Designing a minibinder for a Sphingomonas KTSC domain protein

The target is a KTSC domain-containing protein from Sphingomonas, and the sequence used here may be just one domain of it.

Target sequence: MHAHRPVSSLIEHLVYDEAARTLLVTFRAGRRYLYRDVPHATYDALVAAPSVGSYFNAAVRDRFECAPADGRRRYPLDERAA

The binder is a helical protein of 91 residues that starts as: SSPRVELGIRGIQLLIKKGFSEKEIIDILIFLTGDEEIKETAKKLAESAQKGEISEEEAEKFFESLSDSDFDFFIYALLPPDALEYLEENQ

This is the structural model for those sequences.
Amino acid sequence: MHAHRPVSSLIEHLVYDEAARTLLVTFRAGRRYLYRDVPHATYDALVAAPSVGSYFNAAVRDRFECAPADGRRRYPLDERAA
Amino acid sequence: SSPRVELGIRGIQLLIKKGFSEKEIIDILIFLTGDEEIKETAKKLAESAQKGEISEEEAEKFFESLSDSDFDFFIYALLPPDALEYLEENQ
């Protein structure tokens, strides 16, 4: 698991999970999106970019499947507690 | 007026209600465009919005310049999460 706080006006936090190949992006306003099937090399390039926001916009934003994330595990659709 | 422009204006107004500064709003808007004239429009729009005086003409110029993908990114990724529910009440 890799975490990064870039110098960016729009992206506040990046968390990359190498085993899952997922990139969790937290935007300045508090929305979080989980990007799937993101290569480790793409993450490495993103954090090394002169502008993280510009690289994200060009190489990640519309290139990988994503879903809204609240930062907790999702349970199965049917939550049979008890 | 265009539904896109109306929704864009509401998005800016919600940023102001949530306490975003003029600088923060400018940073959000200029991210969405590479055109220097449109960036200038974004700065004027943010300044006017802080005064409660958003010009529909300037908002139209800004939001019409955006691709569908850039506009969707503004609405679904750059606005606060609780604001999104309010903006989508028309479903």
């Amino acid at each position: 698991m890799h975490a990064h706080r870039p110098v960016s006006s729009l992206i506040e936090h990046l968390v990359y999970d190498e085993a899952a190949r997922t990139l969790l992006v937290t935007f300045r306003a508090g929305r979080r999106y989980l990007y799937r099937d993101v290569p480790h090399a793409t993450y490495d390039a993103l954090v090394a970019a002169p502008s993280v926001g510009s690289y994200f916009n060009a190489a990640v934003r519309d290139r990988f499947e994503c879903a809204p994330a609240d930062g907790r595990r999702r349970y199965p659709l049917d939550e049979r507690a008890a | 007026s265009s539904p896109r422009v109306e929704l864009g204006i509401r998005g800016i107004q919600l940023l102001i209600k949530k306490g975003f500064s003029e600088k923060e709003i400018i940073d959000i808007l200029i991210f969405l465009t590479g055109d220097e004239e449109i960036k200038e429009t974004a700065k004027k729009l943010a300044e006017s919005a802080q005064k409660g005086e958003i010009s529909e003409e300037e908002a139209e110029k800004f939001f019409e310049s955006l691709s569908d993908s850039d506009f969707d990114f503004f609405i679904y990724a750059l606005l606060p999460p609780d604001a999104l529910e309010y903006l989508e009440e028309n479903q």

The site spans target strand residues F27, G30, R31, Y33 and Y35, helix residues G53, S54, F56 and N57, and loop residues S9, L10, R28, A29, R61 and D62. All structures and binding effects described here are computed, and none is measured.

Each design is made from, and compared with, the working design, meaning the best so far. At first this is the starting sequence, which the model cannot place on the target with confidence. Mutation positions always refer to the binder.

1. What does F to L at position 73, in the fifth helix, do? It is predicted to weaken binding. Leucine stays hydrophobic but gives up the aromatic ring. Neither version has a reliable placement on the target, so no contact explains the loss, and F73 stays.

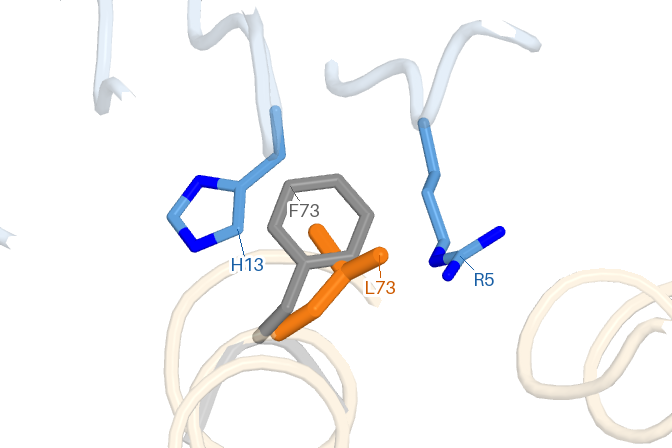
F to L at binder position 73 near target R5 and H13, with the old side chain gray, the new one orange and target residues blue, as in all the close-ups. Each close-up shows one of several predicted models, with close polar atoms joined by dashes; the text follows the consensus of the predictions, so the two can differ.

2. How does F to I at position 73 fare? This is a predicted loss too. Isoleucine is about the size of leucine but branches closer to the backbone. The binding mode remains uncertain, and the mutation is dropped.

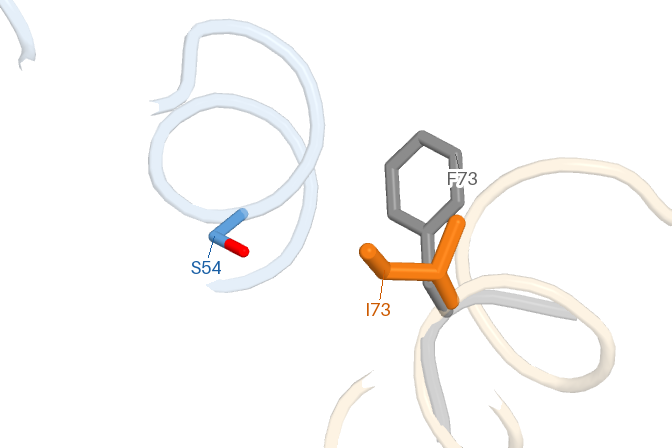
F to I at binder position 73, with target S54.

3. What about F to A at position 73? The change is computed to be unfavorable. Alanine suits a helix but removes nearly the whole side chain. There is again no dependable structure to inspect, though three smaller replacements together suggest that the ring is useful. The working design keeps it.

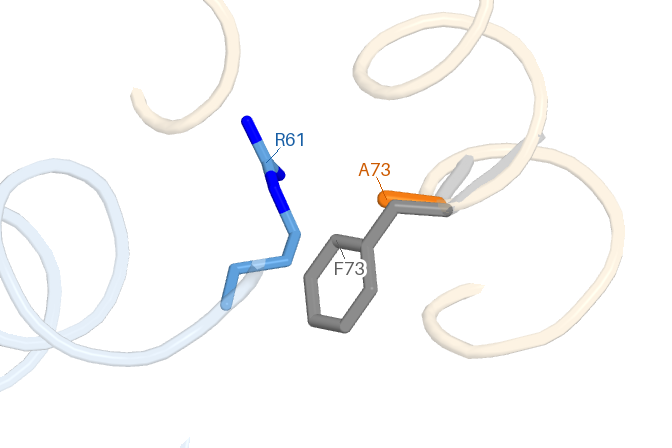
F to A at binder position 73, with target R61.

4. What follows from E to K at position 37, in the third helix? The mutation is predicted to strengthen binding. The model now places the binder on the target, yet K37 makes no consistent contact there. Reversing a charge on this acidic binder may act indirectly, but the contacts do not show how. K37 enters the working design.

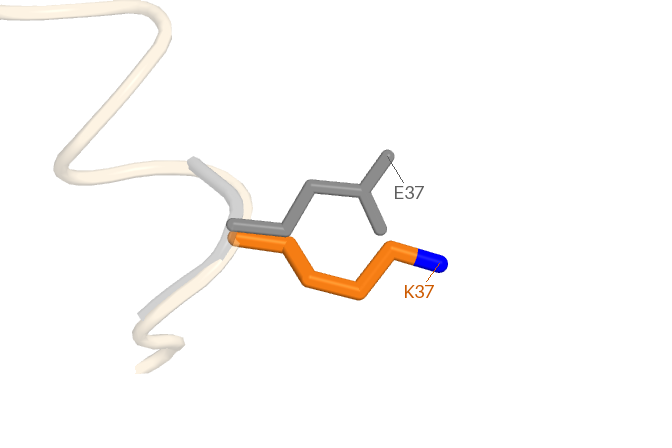
E to K at binder position 37, with no target residue close enough to draw.

5. How does P to F at position 80, in a loop, affect the design? It is less likely to bind, by the model. P80 rests against target A29, whereas with phenylalanine the binder has no well-defined placement. Proline's compact ring restricts the backbone and may hold this loop in a useful shape. P80 is retained.

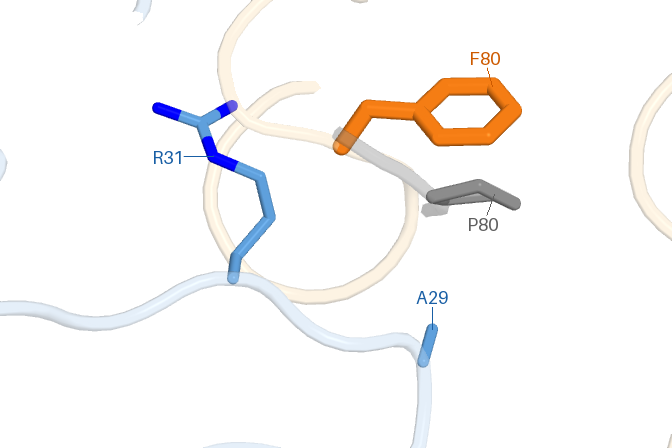
P to F at binder position 80, with target A29 and R31.

6. What happens with L to H at position 7, in the first helix, together with I to E at position 75, in the fifth? The pair is predicted to be highly damaging. Neither original residue touches the target consistently, yet the binding mode becomes uncertain. Polar replacements could disturb the binder's own hydrophobic packing, though the two effects cannot be separated. Both mutations are discarded.

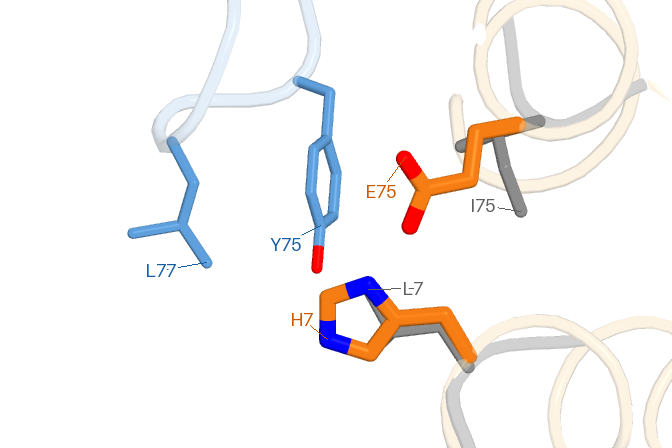
L to H at binder position 7 and I to E at position 75, with target Y75 and L77.

7. What is the effect of F to E at position 73? It brings a large predicted loss. In the working design, F73 lies against target F27, F56 and R61, and with glutamate the model no longer settles on a placement. An acid might seem a good partner for arginine, but this patch probably needs a ring that can cover both phenylalanines and lie along the arginine side chain. That also fits the earlier losses with leucine, isoleucine and alanine. F73 remains.

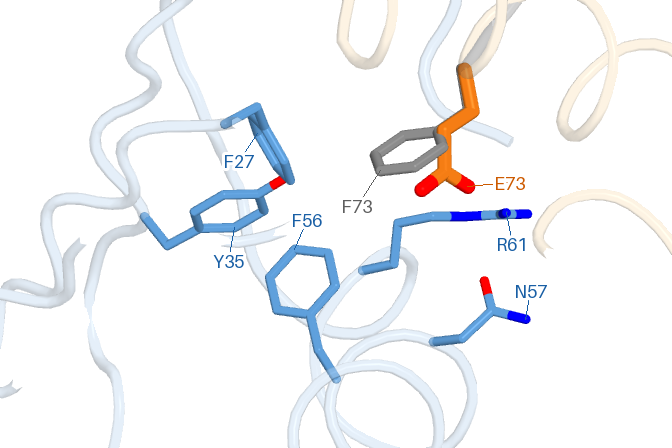
F to E at binder position 73, with target F27, Y35, F56, N57 and R61.

8. Where does F to I at position 31, in the second helix, lead? It is predicted to strengthen binding greatly. F31 contacts target L10, G53 and N57. I31 keeps these, adds target S54 and makes a backbone hydrogen bond with N57. Elsewhere, binder F20 now meets target R28, and binder D27 hydrogen-bonds to target S9. The more compact hydrophobic side chain seems to let this helix sit closer, and I31 is carried forward.

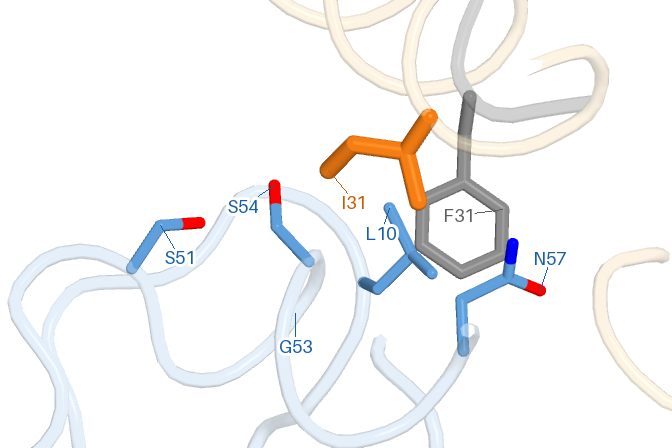
F to I at binder position 31, with target L10, S51, G53, S54 and N57.

9. What comes of I to S at position 31? The result is computed to be unfavorable. Serine keeps the contact with target L10 and the backbone bond with N57, but no longer packs against G53, S54 or N57. Binder E24 gains a contact with target R28, while the new F20 and D27 interactions disappear. With phenylalanine apparently too bulky and serine too small and polar, isoleucine stays.

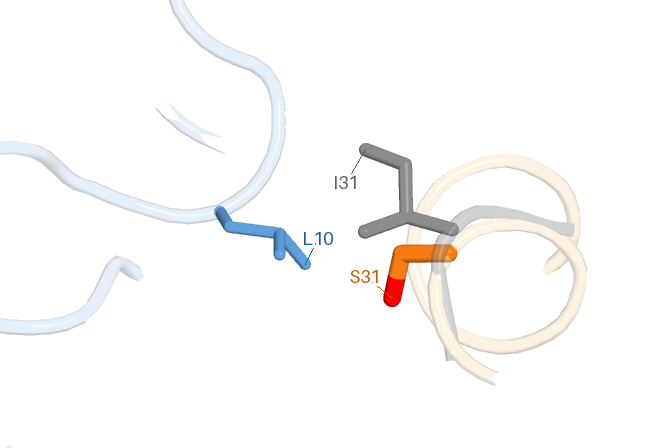
I to S at binder position 31, with target L10.

10. How do F to W at position 73 and A to I at position 77, both in the fifth helix, work together? They are predicted to weaken binding sharply. W73 still touches target F27, F56 and R61, and I77 touches target F27 and Y33 as alanine does. However, binder I31 loses target S54, and binder L78 loses target F27. The extra bulk may prop the surfaces apart, but neither mutation can be blamed individually, and neither is kept.

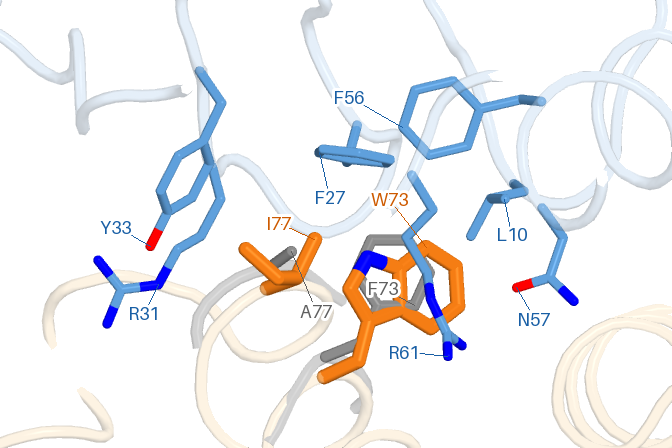
F to W at binder position 73 and A to I at position 77, with target L10, F27, R31, Y33, F56, N57 and R61.

11. What does A to Y at position 77 do by itself? The design is far less likely to bind, by the model. A77 fits against target F27 and Y33, and tyrosine leaves the binder without a reliable placement. There is probably room for little more than a methyl group here, a reading consistent with the design carrying I77. Alanine is retained.

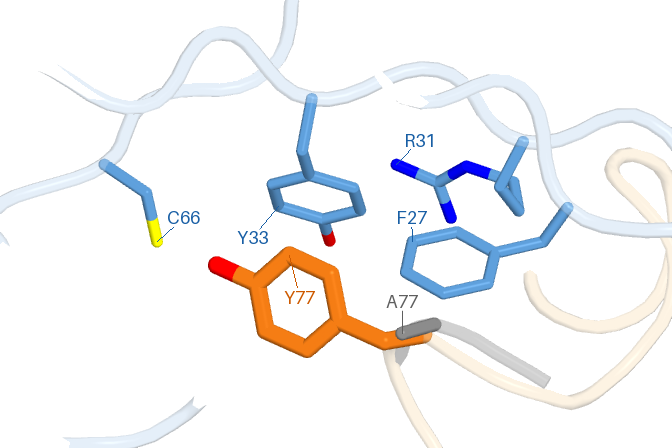
A to Y at binder position 77, with target F27, R31, Y33 and C66.

12. What results from Y to D at position 76 with L to I at position 78, both in the fifth helix? The combination is predicted to be advantageous. Position 76 keeps its backbone hydrogen bonds with target R31 and Y33, so these do not need the tyrosine ring. I78 touches target L10 but gives up leucine's contact with F27, and binder E24 gains a contact with target S9. Aspartate may suit the positive charge of nearby R31, but the contacts do not clearly explain the gain or assign it to either mutation. Both join the working design.

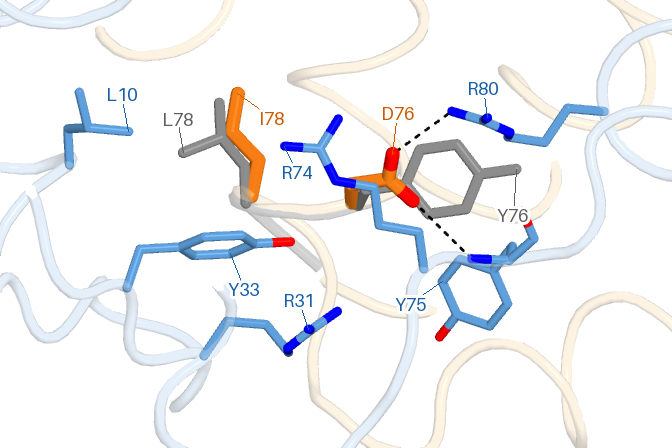
Y to D at binder position 76 and L to I at position 78, with target L10, R31, Y33, R74, Y75 and R80.

13. What about E to D at position 24, in the second helix, with I to T at position 78? Together they give a large predicted loss. D24 preserves the salt bridge with target R28 and the contact with S9, adding a hydrogen bond to S9. T78 loses target L10 and only grazes A29. The binder shifts, bringing its K18 against target A29 and its F73 against target L10. In the process, D76 loses both backbone bonds and A77 leaves target Y33. The shorter acid, the more polar threonine or both could be responsible, and the pair is dropped.

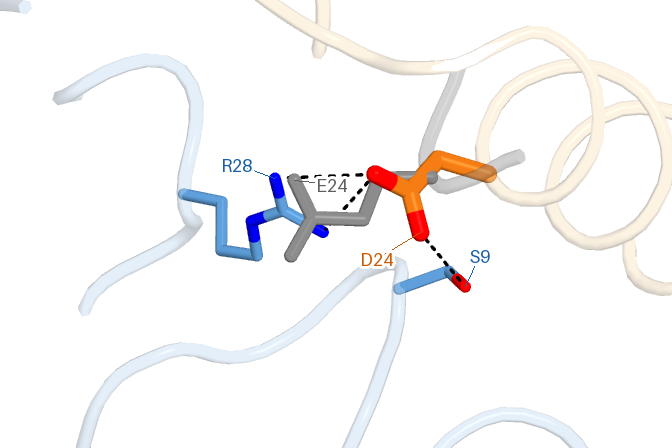
E to D at binder position 24, with target S9 and R28.

14. How does I to A at position 78 fare alone? It is computed to be strongly unfavorable. Isoleucine packs against target L10, whereas alanine only brushes L10 and A29. Binder I31 also loses target S54. Position 78 appears to need a substantial hydrophobic side chain, which would fit the threonine design too. I78 stays.

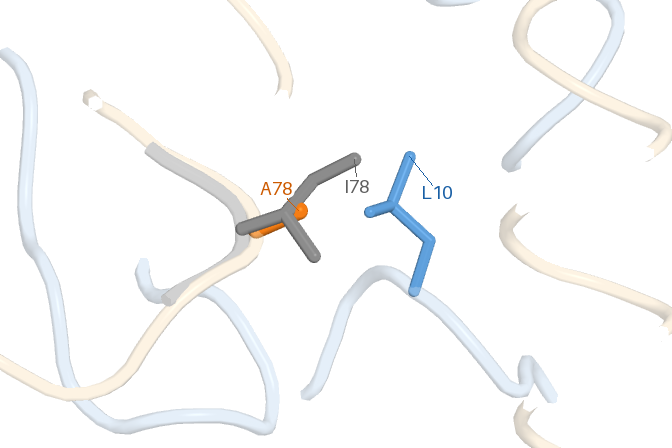
I to A at binder position 78, with target L10.

15. What follows from L to H at position 32, in the second helix? The mutation is predicted to be very damaging. L32 makes only slight contact with target N57 and R61, while histidine forms a hydrogen bond with R61. The contacts alone therefore do not explain the loss. Leucine may support the binder's own packing, or burying a polar ring may cost more than the bond returns. L32 is kept.

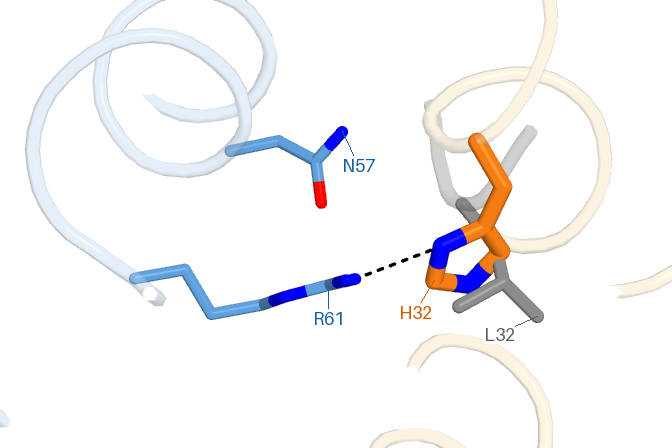
L to H at binder position 32, with target N57 and R61.

16. What does L to E at position 84, in the sixth helix, change? It is predicted to be tolerated, leaving binding about the same. Neither side chain contacts the target consistently. Binder L79 gains a backbone hydrogen bond with target R31, without a clear overall benefit, so the working design keeps L84.

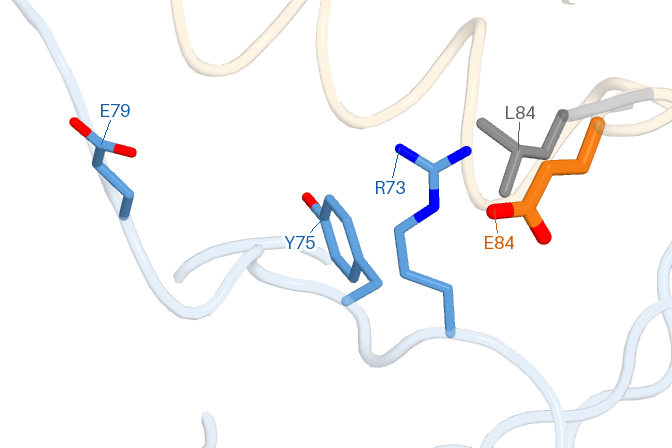
L to E at binder position 84, with target R73, Y75 and E79.

The best design overall is design 12, which carries I31, K37, D76 and I78. It is far more likely to bind than the starting sequence, by the model, and its interface is predicted with confidence.

Final sequence: SSPRVELGIRGIQLLIKKGFSEKEIIDILIILTGDEKIKETAKKLAESAQKGEISEEEAEKFFESLSDSDFDFFIDAILPPDALEYLEENQ

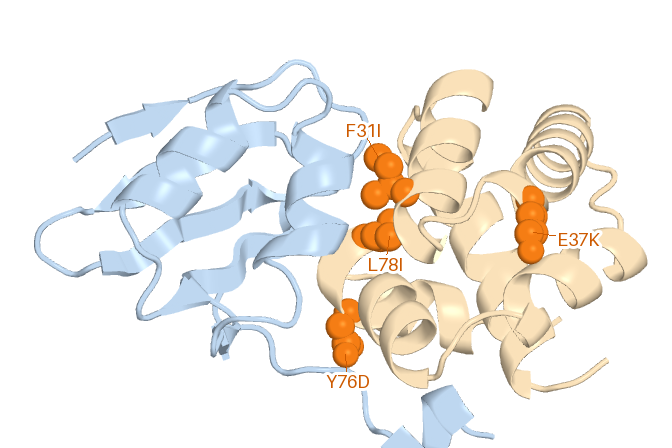
The whole final complex, with the target pale blue, the binder pale orange and side chains that differ from the start shown as orange spheres.

The predictions favor an interface carried by the binder's second and fifth helices, with hydrophobic side chains matched to the available space. Position 73 does best with phenylalanine against target F27, F56 and R61, and position 77 with a small alanine against target F27 and Y33. Position 31 favors isoleucine among target L10, G53, S54 and N57, while position 78 favors a sizable aliphatic side chain against target L10.

Polar contacts surround this center in the model. Binder E24 pairs with target R28, and binder D70 with target R61. Binder D27 and S69 hydrogen-bond to target S9 and R61, respectively, and D76 makes backbone bonds with target R31 and Y33. None of these is tested by a single mutation. The predictions also favor proline at position 80 beside target A29, and lysine at position 37 despite its lack of steady contact.

The changes to avoid, by the model, are removing the ring at position 73, adding bulk at 77, and shrinking the isoleucines at 31 and 78. Polar replacements for hydrophobic residues also call for caution, even when, as at position 32, they offer a new hydrogen bond.